# Side-chain swaps in an antibody against an adaptin-like protein

The target is the clathrin/coatomer adaptor adaptin-like N-terminal domain-containing protein of Streblomastix strix.

Target sequence, possibly a single domain: MSTYGGIEKLYSLFKRTDINKEIKDRAAICIGRLFRAKELPHSMRTEIISYLKTLINDSENFIKTNSRIILRNLAQNSVNKTDIEKGGFKIPQ

Starting antibody Fv, numbered sequentially along each chain: VH: EVQLLESGGGLVQPGGSLRLTCATSGFTISDYPMSWVRQAPGKGLEWVSSYSGDGKKTYYADSVKGRFTISRDNSKSTLSLHMNSLRAEDSALYFCAKDGFFVDEEDDEESWGQGTLVTVSS VL: DIQMTQSPSTLSASVGDRVTITCRASQSIYFFVAWYQQKPGKAPKLLIYTFLALISGVPSRFSGSGSGTEFTLTISSLQPDDFATYYCQHWLFSRPTFGQGTKVEIK

Co-folded model of the target and the binder:
């Protein structure tokens, strides 16, 4: 499957200010999917988790469902879970 | 078990119309983006049309825009493709496909039906 | 629509060979490419959804790479089950057009 270069390129895309929401959403989802239950790198963890949280009630079912499942998978890792649960956040069913 | 079954294909004259239907089971049809993809005999795959999971957006290939209409009936769990002004180049096996969620190790995968054959000839 | 162009159109190979198939997009699709396998008389099967992950049950000998406008599918050691036609597809903006296909035949 893809290398570490793929993750860095996805994060670079996510950070661009000249892309529309659809591309940014999918980049964040792709990053979350690549890590599954693994610890997100410190350099992006809070940012990616915070962004995924904004997607959990998205009107598009693909975005909503993927972001919820990704957050649940990420939360299997204790470092990610701590970041996810800040402020009492709960992942919707 | 996810199942998709296309029907409604057949022989039709140029300029004619057909309605293709994809009967689905094993999933909630409104949760997934769905597509029609066609394949002319001996040729490659050609995306035709897609229906977003939330039902708010429809998409069409340039080759069929204005002639084909995709629709979904959530209560009957069916996806349809209404094809008008048919041309010889529309002759193909038409597949119905369900997108997958790619978010976990045992996630829902993309699924395809067996296809229904449309032949446009005089 | 974004055009996807595959090369080669046909490829002859033997069991054990390394096979590489190239796909070019008419404009940047960033990383949003998928690869499909199709055998005669069957519906296509998704192998790789972008470089994000192999689909469950797809052998690890399959891999994808590339970004922007150029992408490759690699089979590291061709097996008898791998003789088929392969398609790339972009999925940017929910308009998922396909390449024309690459047929991998037994040498």
């Amino acid at each position: 499957m893809s290398t570490y270069g793929g993750i860095e390129k996805l994060y670079s895309l996510f950070k661009r200010t000249d892309i529309n929401k659809e591309i940014k959403d999918r980049a964040a989802i792709c990053i979350g999917r690549l890590f599954r239950a693994k610890e997100l790198p410190h350099s992006m963890r809070t940012e990616i988790i915070s962004y995924l949280k904004t997607l959990i009630n998205d009107s598009e079912n693909f975005i909503k469902t993927n972001s919820r499942i990704i957050l649940r998978n990420l939360a299997q890792n204790s470092v990610n879970k701590t970041d996810i649960e800040k402020g009492g956040f709960k992942i919707p069913q | 078990e996810v199942q998709l079954l296309e029907s409604g294909g057949g022989l039709v004259q140029p300029g004619g119309s057909l309605r293709l239907t994809c009967a689905t089971s094993g999933f909630t049809i409104s949760d997934y983006p769905m597509s029609w993809v066609r394949q002319a005999p001996g040729k490659g795959l050609e995306w035709v049309s897609s229906y977003s999971g939330d039902g708010k957006k429809t998409y069409y290939a340039d080759s069929v825009k204005g002639r084909f209409t995709i629709s979904r009936d959530n209560s009957k769990s069916t996806l349809s493709l209404h094809m008008n002004s048919l041309r010889a180049e529309d002759s193909a096996l038409y597949f119905c496909a369900k997108d997958g969620f790619f978010v976990d190790e045992e996630d829902d995968e993309e699924s395809w039906g067996q296809g229904t054959l449309v032949t446009v000839s005089s | 629509d974004i055009q996807m162009t595959q090369s080669p159109s046909t490829l002859s190979a033997s069991v054990g060979d390394r096979v590489t198939i190239t796909c070019r997009a008419s404009q940047s699709i960033y990383f949003f490419v998928a690869w499909y396998q199709q055998k005669p008389g069957k519906a296509p099967k998704l192998l790789i959804y972008t470089f994000l992950a192999l689909i469950s049950g797809v052998p690890s000998r399959f891999s994808g790479s590339g970004s922007g406008t150029e992408f490759t599918l690699t089979i590291s050691s061709l097996q008898p089950d791998d003789f088929a036609t392969y398609y790339c597809q972009h999925w940017l903006f929910s308009r998922p057009t396909f390449g024309q296909g690459t047929k991998v035949e037994i040498k």

All structures and binding outcomes here are computed, not measured.

## Heavy-chain D54L and D104I

Problem: What happens when two aspartates, in CDR-H2 and CDR-H3, become hydrophobic?

Solution: The pair is predicted to be tolerated, without gain, so the starting design remains the running best. As the antibody repositions, L54 gives up aspartate's contact with target E60 and only grazes N61 and K64. I104 finds a greasy partner in target I69, so one contact may offset the other.

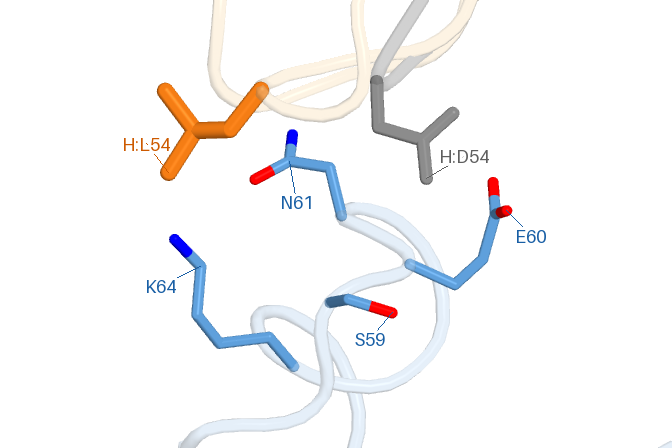
Heavy-chain D54L near target E60, N61 and K64, with the old side chain gray, the new one orange and target residues blue. Dashes in these pictures mark polar contacts in a single prediction; the text counts only contacts that most of the models share.

## Heavy-chain G55R and light-chain F31L

Problem: How does the design fare with an arginine in CDR-H2 and a smaller hydrophobe in CDR-L1?

Solution: This variant is predicted to boost binding and becomes the running best. R55 reaches target S59, where glycine had no lasting contact. L31 covers target K9, L10 and L13 as phenylalanine did, so that helical patch apparently needs no ring. The antibody also resettles, bringing light-chain Y49 against target R33 and light-chain W91 against target C30. Neither swap can take sole credit.

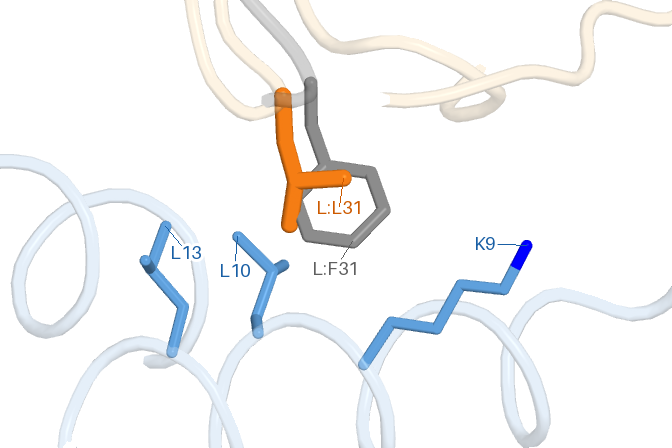
Light-chain F31L beside target K9, L10 and L13.

## Heavy-chain D54N and V103A

Problem: What comes of neutralizing an aspartate in CDR-H2 while trimming a valine in CDR-H3?

Solution: Predicted binding holds level, and the running best stands. N54 adds hydrogen bonds to target S59 and N61, and heavy-chain R55 forms a salt bridge with target E60. However, A103 loses valine's packing against target R33, I69 and I70 and its backbone hydrogen bond to R36. The gains and losses plausibly cancel.

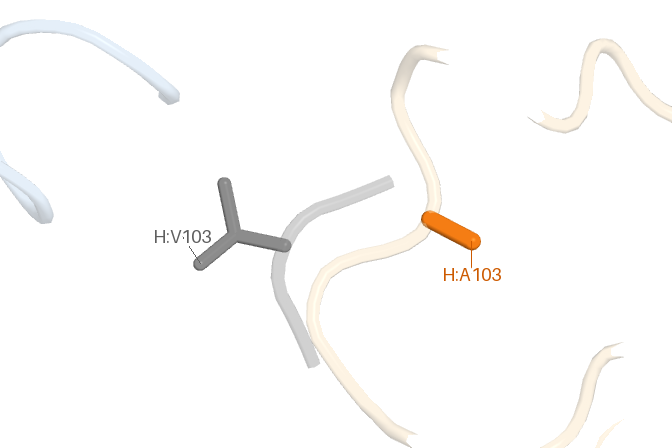
Heavy-chain V103A, with the old binder laid onto the new pose and no target residue close enough to draw.

## Heavy-chain D54Q with light-chain Y49W and L92R

Problem: What about a glutamine in CDR-H2, a larger framework ring and a charge in CDR-L3?

Solution: Together they are predicted to diminish binding and are dropped. Q54 adds a backbone hydrogen bond to target E60, but W49 trades target R33 for C30, which light-chain W91 no longer touches. R92 only brushes target I23, a nonpolar side chain that probably suits leucine better. With the whole antibody displaced, the cause stays uncertain.

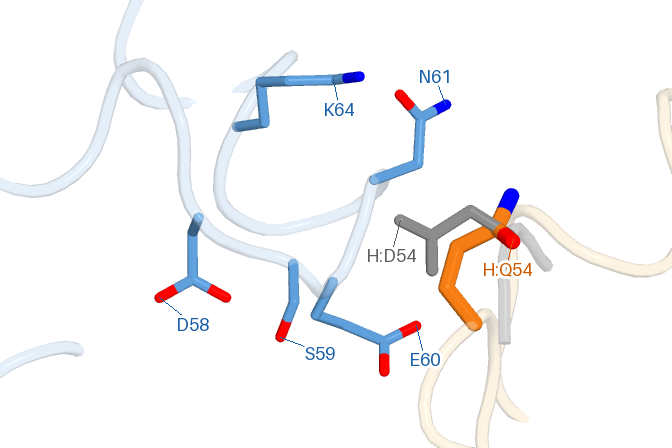
Heavy-chain D54Q near target S59, E60 and N61.

## Heavy-chain V103A and light-chain L52I

Problem: How does the CDR-H3 alanine do alongside a leucine isomer in CDR-L2?

Solution: Both together are predicted to be tolerated, leaving the running best unchanged. A103 keeps only target R33 among valine's partners. I52 skims target G6, whereas leucine rested against M1 and G6. The contacts do not explain why these losses cost so little.

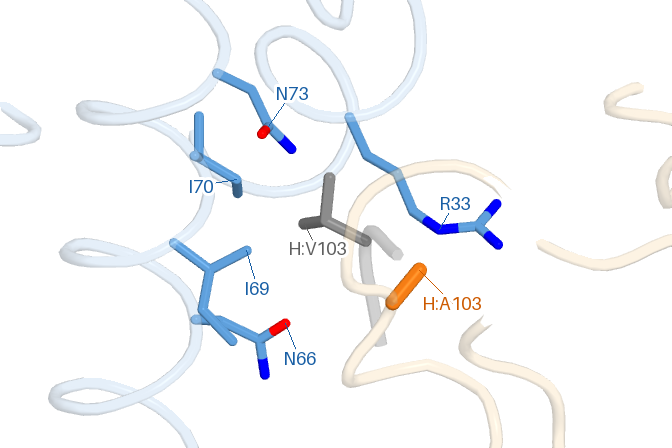
Heavy-chain V103A near target R33, I69 and I70.

## Heavy-chain S30N and D54N with light-chain S56Y

Problem: What follows from asparagines in CDR-H1 and CDR-H2 plus a tyrosine in CDR-L2?

Solution: Little change in binding is predicted, and the swaps are set aside. N54 again hydrogen-bonds to target S59 and N61, while N30 loses serine's backbone hydrogen bond to N61. Light-chain position 56 stays clear of the target with either residue. Rearranging polar contacts here seems to yield little.

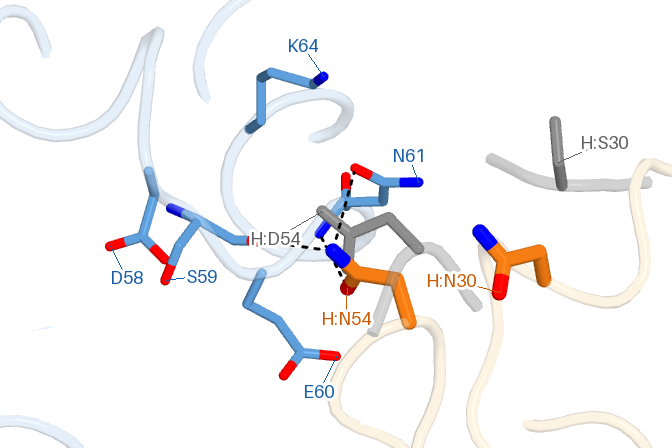
Heavy-chain S30N and D54N around target S59, E60 and N61.

## Heavy-chain F101S and light-chain Y30S

Problem: What if two aromatics, in CDR-H3 and CDR-L1, become serines?

Solution: The variant is predicted to be severely damaging and is discarded. F101 lay against target R33, and Y30 covered target L13 and I23. Without them, no reliable bound arrangement emerges. Serine is probably too small and polar to replace that packing, though either ring could be the crucial one.

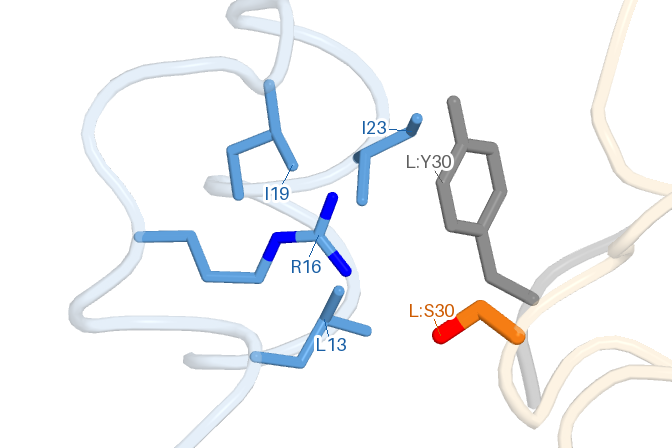
Light-chain Y30S with target L13, R16, I19 and I23.

## Light-chain L52Y

Problem: What does exchanging leucine for tyrosine in CDR-L2 do?

Solution: This single swap is predicted to be advantageous and joins the running best. Leucine touched target M1 and G6, whereas tyrosine lies against T3, G6 and L34 and hydrogen-bonds to the backbone of T3 and I7. Glycine leaves room on a helix, which likely suits a flat ring tipped with a hydroxyl. Heavy-chain E105 also gains a salt bridge to target R36.

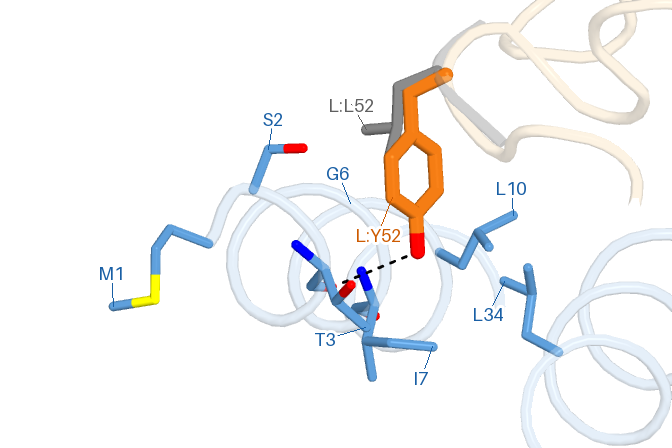
Light-chain L52Y among target T3, G6, I7 and L34.

## Heavy-chain D54N, F102Y and V103A

Problem: How do D54N and V103A perform with an added hydroxyl in CDR-H3?

Solution: The trio is predicted to boost binding, and all three enter the running best. Y102 keeps phenylalanine's contacts with target F62 and N66, adding T65 and a backbone hydrogen bond to R33. Where valine now only skimmed the target, A103 nestles against R33 and I70 and bonds through its backbone to N66. N54 makes no lasting contact, but heavy-chain K57 gains a salt bridge to target E60.

The other two swaps were neutral together earlier, which hints at F102Y, but the background has changed and no variant isolates it.

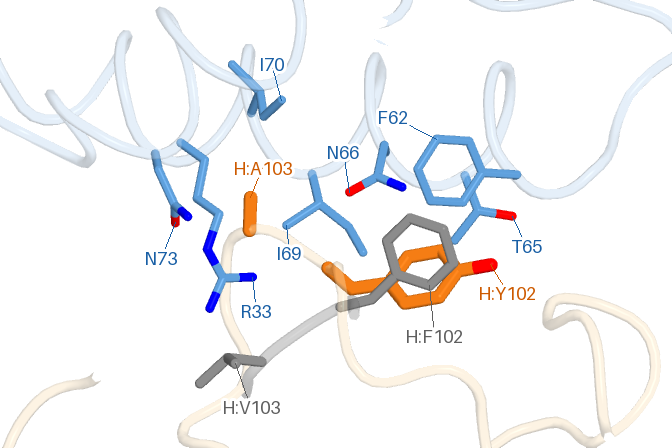
Heavy-chain F102Y and V103A near target R33, F62, T65, N66 and I70.

## Light-chain W91Y

Problem: What is the effect of a smaller aromatic in CDR-L3?

Solution: Tyrosine is predicted to diminish binding, so tryptophan stays. W91 spans target R26, C30 and F62, while Y91 offers only a backbone hydrogen bond to R26. Heavy-chain Y102 also loses target F62. The broader double ring appears better able to bridge these helices.

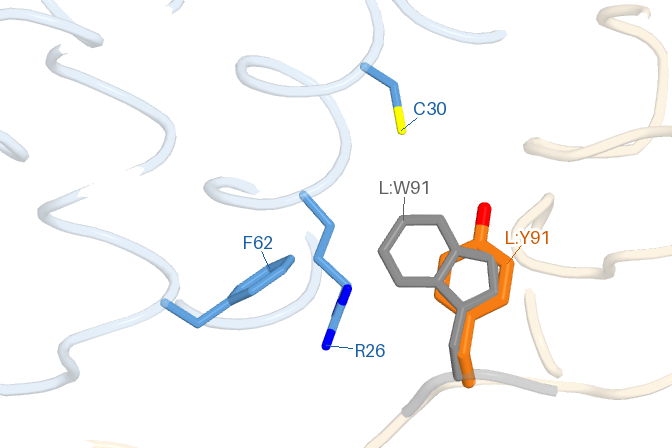
Light-chain W91Y facing target R26, C30 and F62.

## Heavy-chain G53L

Problem: What happens when a CDR-H2 glycine becomes leucine?

Solution: Leucine is predicted to be tolerated but does not displace the running best. It meets target F62, whereas glycine merely grazed N61. Meanwhile, heavy-chain S30, D31 and K57 lose their polar links to target N61, T65 and E60, perhaps cancelling the hydrophobic gain.

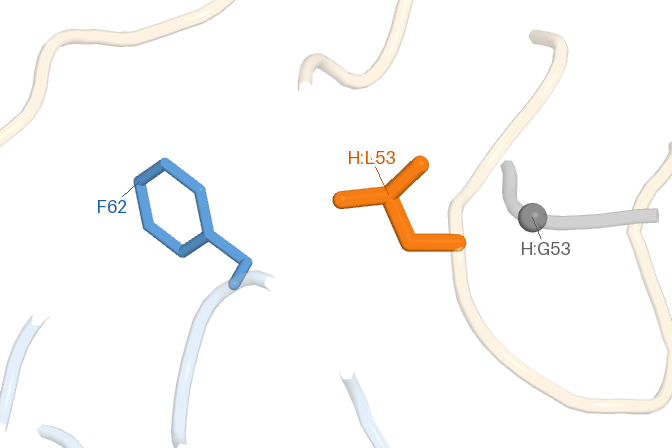
Heavy-chain G53L beside target F62, with the old binder laid onto the new pose.

## Light-chain F32L and W91Y

Problem: How does W91Y behave when a CDR-L1 phenylalanine also becomes leucine?

Solution: A large drop in binding is predicted, and neither swap is kept. F32 contacted target L13, I23, R26, A27 and C30, but L32 retains only R26, as does Y91. Because W91Y alone cost less, F32L likely adds damage by leaving this mostly nonpolar surface poorly filled.

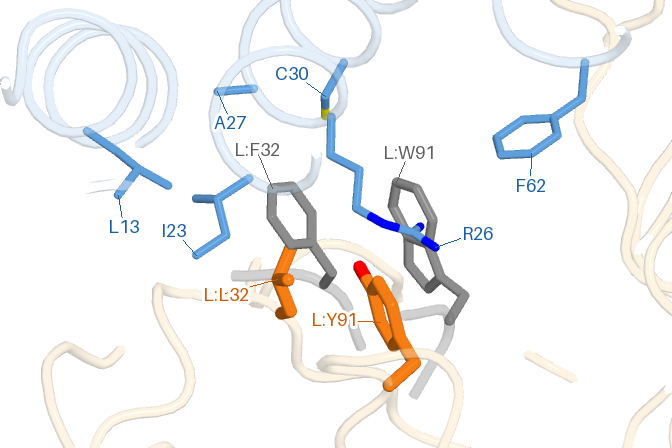
Light-chain F32L and W91Y with target L13, I23, R26, A27, C30 and F62.

## Heavy-chain D31L and Y102W with light-chain Y49L

Problem: What results from leucines in CDR-H1 and the light-chain framework, plus tryptophan in CDR-H3?

Solution: This combination is predicted to be highly damaging and is rejected. L31 touches target T65 without the former backbone hydrogen bond, and L49 loses target R33. W102 keeps target R33 and F62 but exchanges T65 and N66 for R26 and I29. Light-chain F32 loses target A27 and C30, possibly through crowding, though no swap is individually implicated.

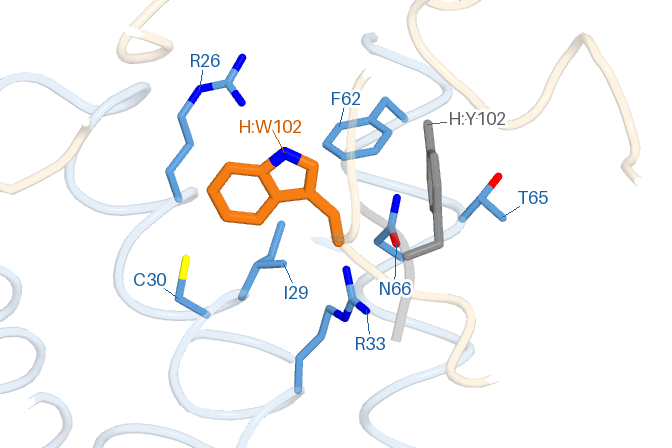
Heavy-chain Y102W among target R26, I29, R33, F62, T65 and N66.

## Heavy-chain A103E and E105M

Problem: What if CDR-H3 gains a glutamate at one position and trades another for methionine?

Solution: These swaps are predicted to diminish binding and are not carried forward. E103 makes a backbone hydrogen bond to target R33 but no salt bridge, and forfeits alanine's packing and its bond to target N66. M105 loses glutamate's faint contact with target R36. A charged side chain may fit poorly beside target I70.

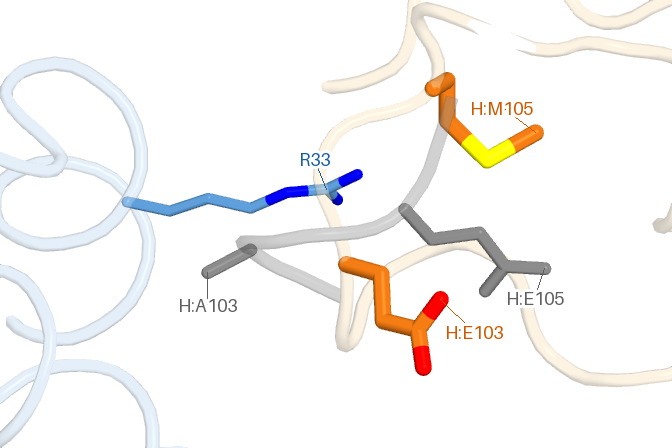
Heavy-chain A103E and E105M with target R33, the old binder laid onto the new pose.

## Heavy-chain Y102R and A103S with light-chain Y49R

Problem: What comes of replacing two tyrosines with arginines and an alanine with serine?

Solution: Binding is predicted to diminish sharply, so the running best stands. Both tyrosines engaged target R33, and Y102 also covered F62, T65 and N66. Neither arginine holds a contact, and S103 only brushes target R33, I69 and N73. Lost ring packing and repulsion from R33 are plausible causes.

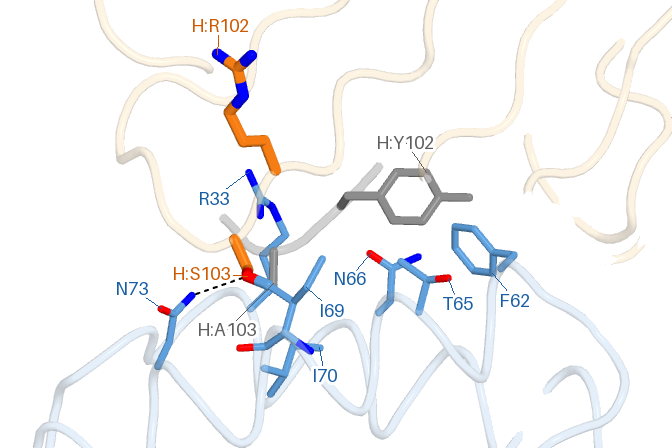
Heavy-chain Y102R and A103S near target R33, F62, T65 and N66.

## What this target wants from a binder

The overall best carries heavy-chain D54N, G55R, F102Y and V103A with light-chain F31L and L52Y. It is predicted to bind far better than the starting design, with a confidently modelled interface.

Final design: VH: EVQLLESGGGLVQPGGSLRLTCATSGFTISDYPMSWVRQAPGKGLEWVSSYSGNRKKTYYADSVKGRFTISRDNSKSTLSLHMNSLRAEDSALYFCAKDGFYADEEDDEESWGQGTLVTVSS VL: DIQMTQSPSTLSASVGDRVTITCRASQSIYLFVAWYQQKPGKAPKLLIYTFYALISGVPSRFSGSGSGTEFTLTISSLQPDDFATYYCQHWLFSRPTFGQGTKVEIK

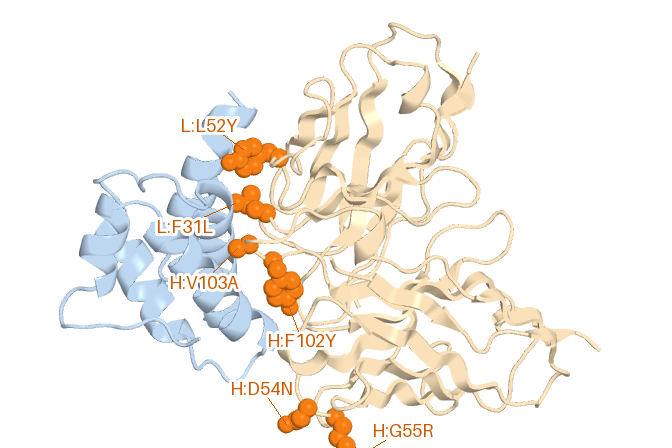
The final complex, with the target pale blue, the binder pale orange and side chains that differ from the start as orange spheres.

The predictions favor aromatic rings across the target's helices. In the light chain, the clearest cases are W91 bridging target R26, C30 and F62, and Y52 lying over target G6 with a hydrogen bond to the nearby backbone. Light-chain F32 appears important between target L13 and C30, while leucine suffices at position 31.

Evidence from combined swaps supports keeping light-chain Y30 against target L13 and I23, light-chain Y49 against target R33, and heavy-chain F101 and Y102 around target F62. Small, nonpolar alanine suits heavy-chain position 103. Heavy-chain contacts around target S59, E60 and N61 are more forgiving, and extra hydrogen bonds there do not reliably help.

The predictions argue against shrinking the central rings, exchanging them for serine or arginine, or bringing positive charge toward target R33.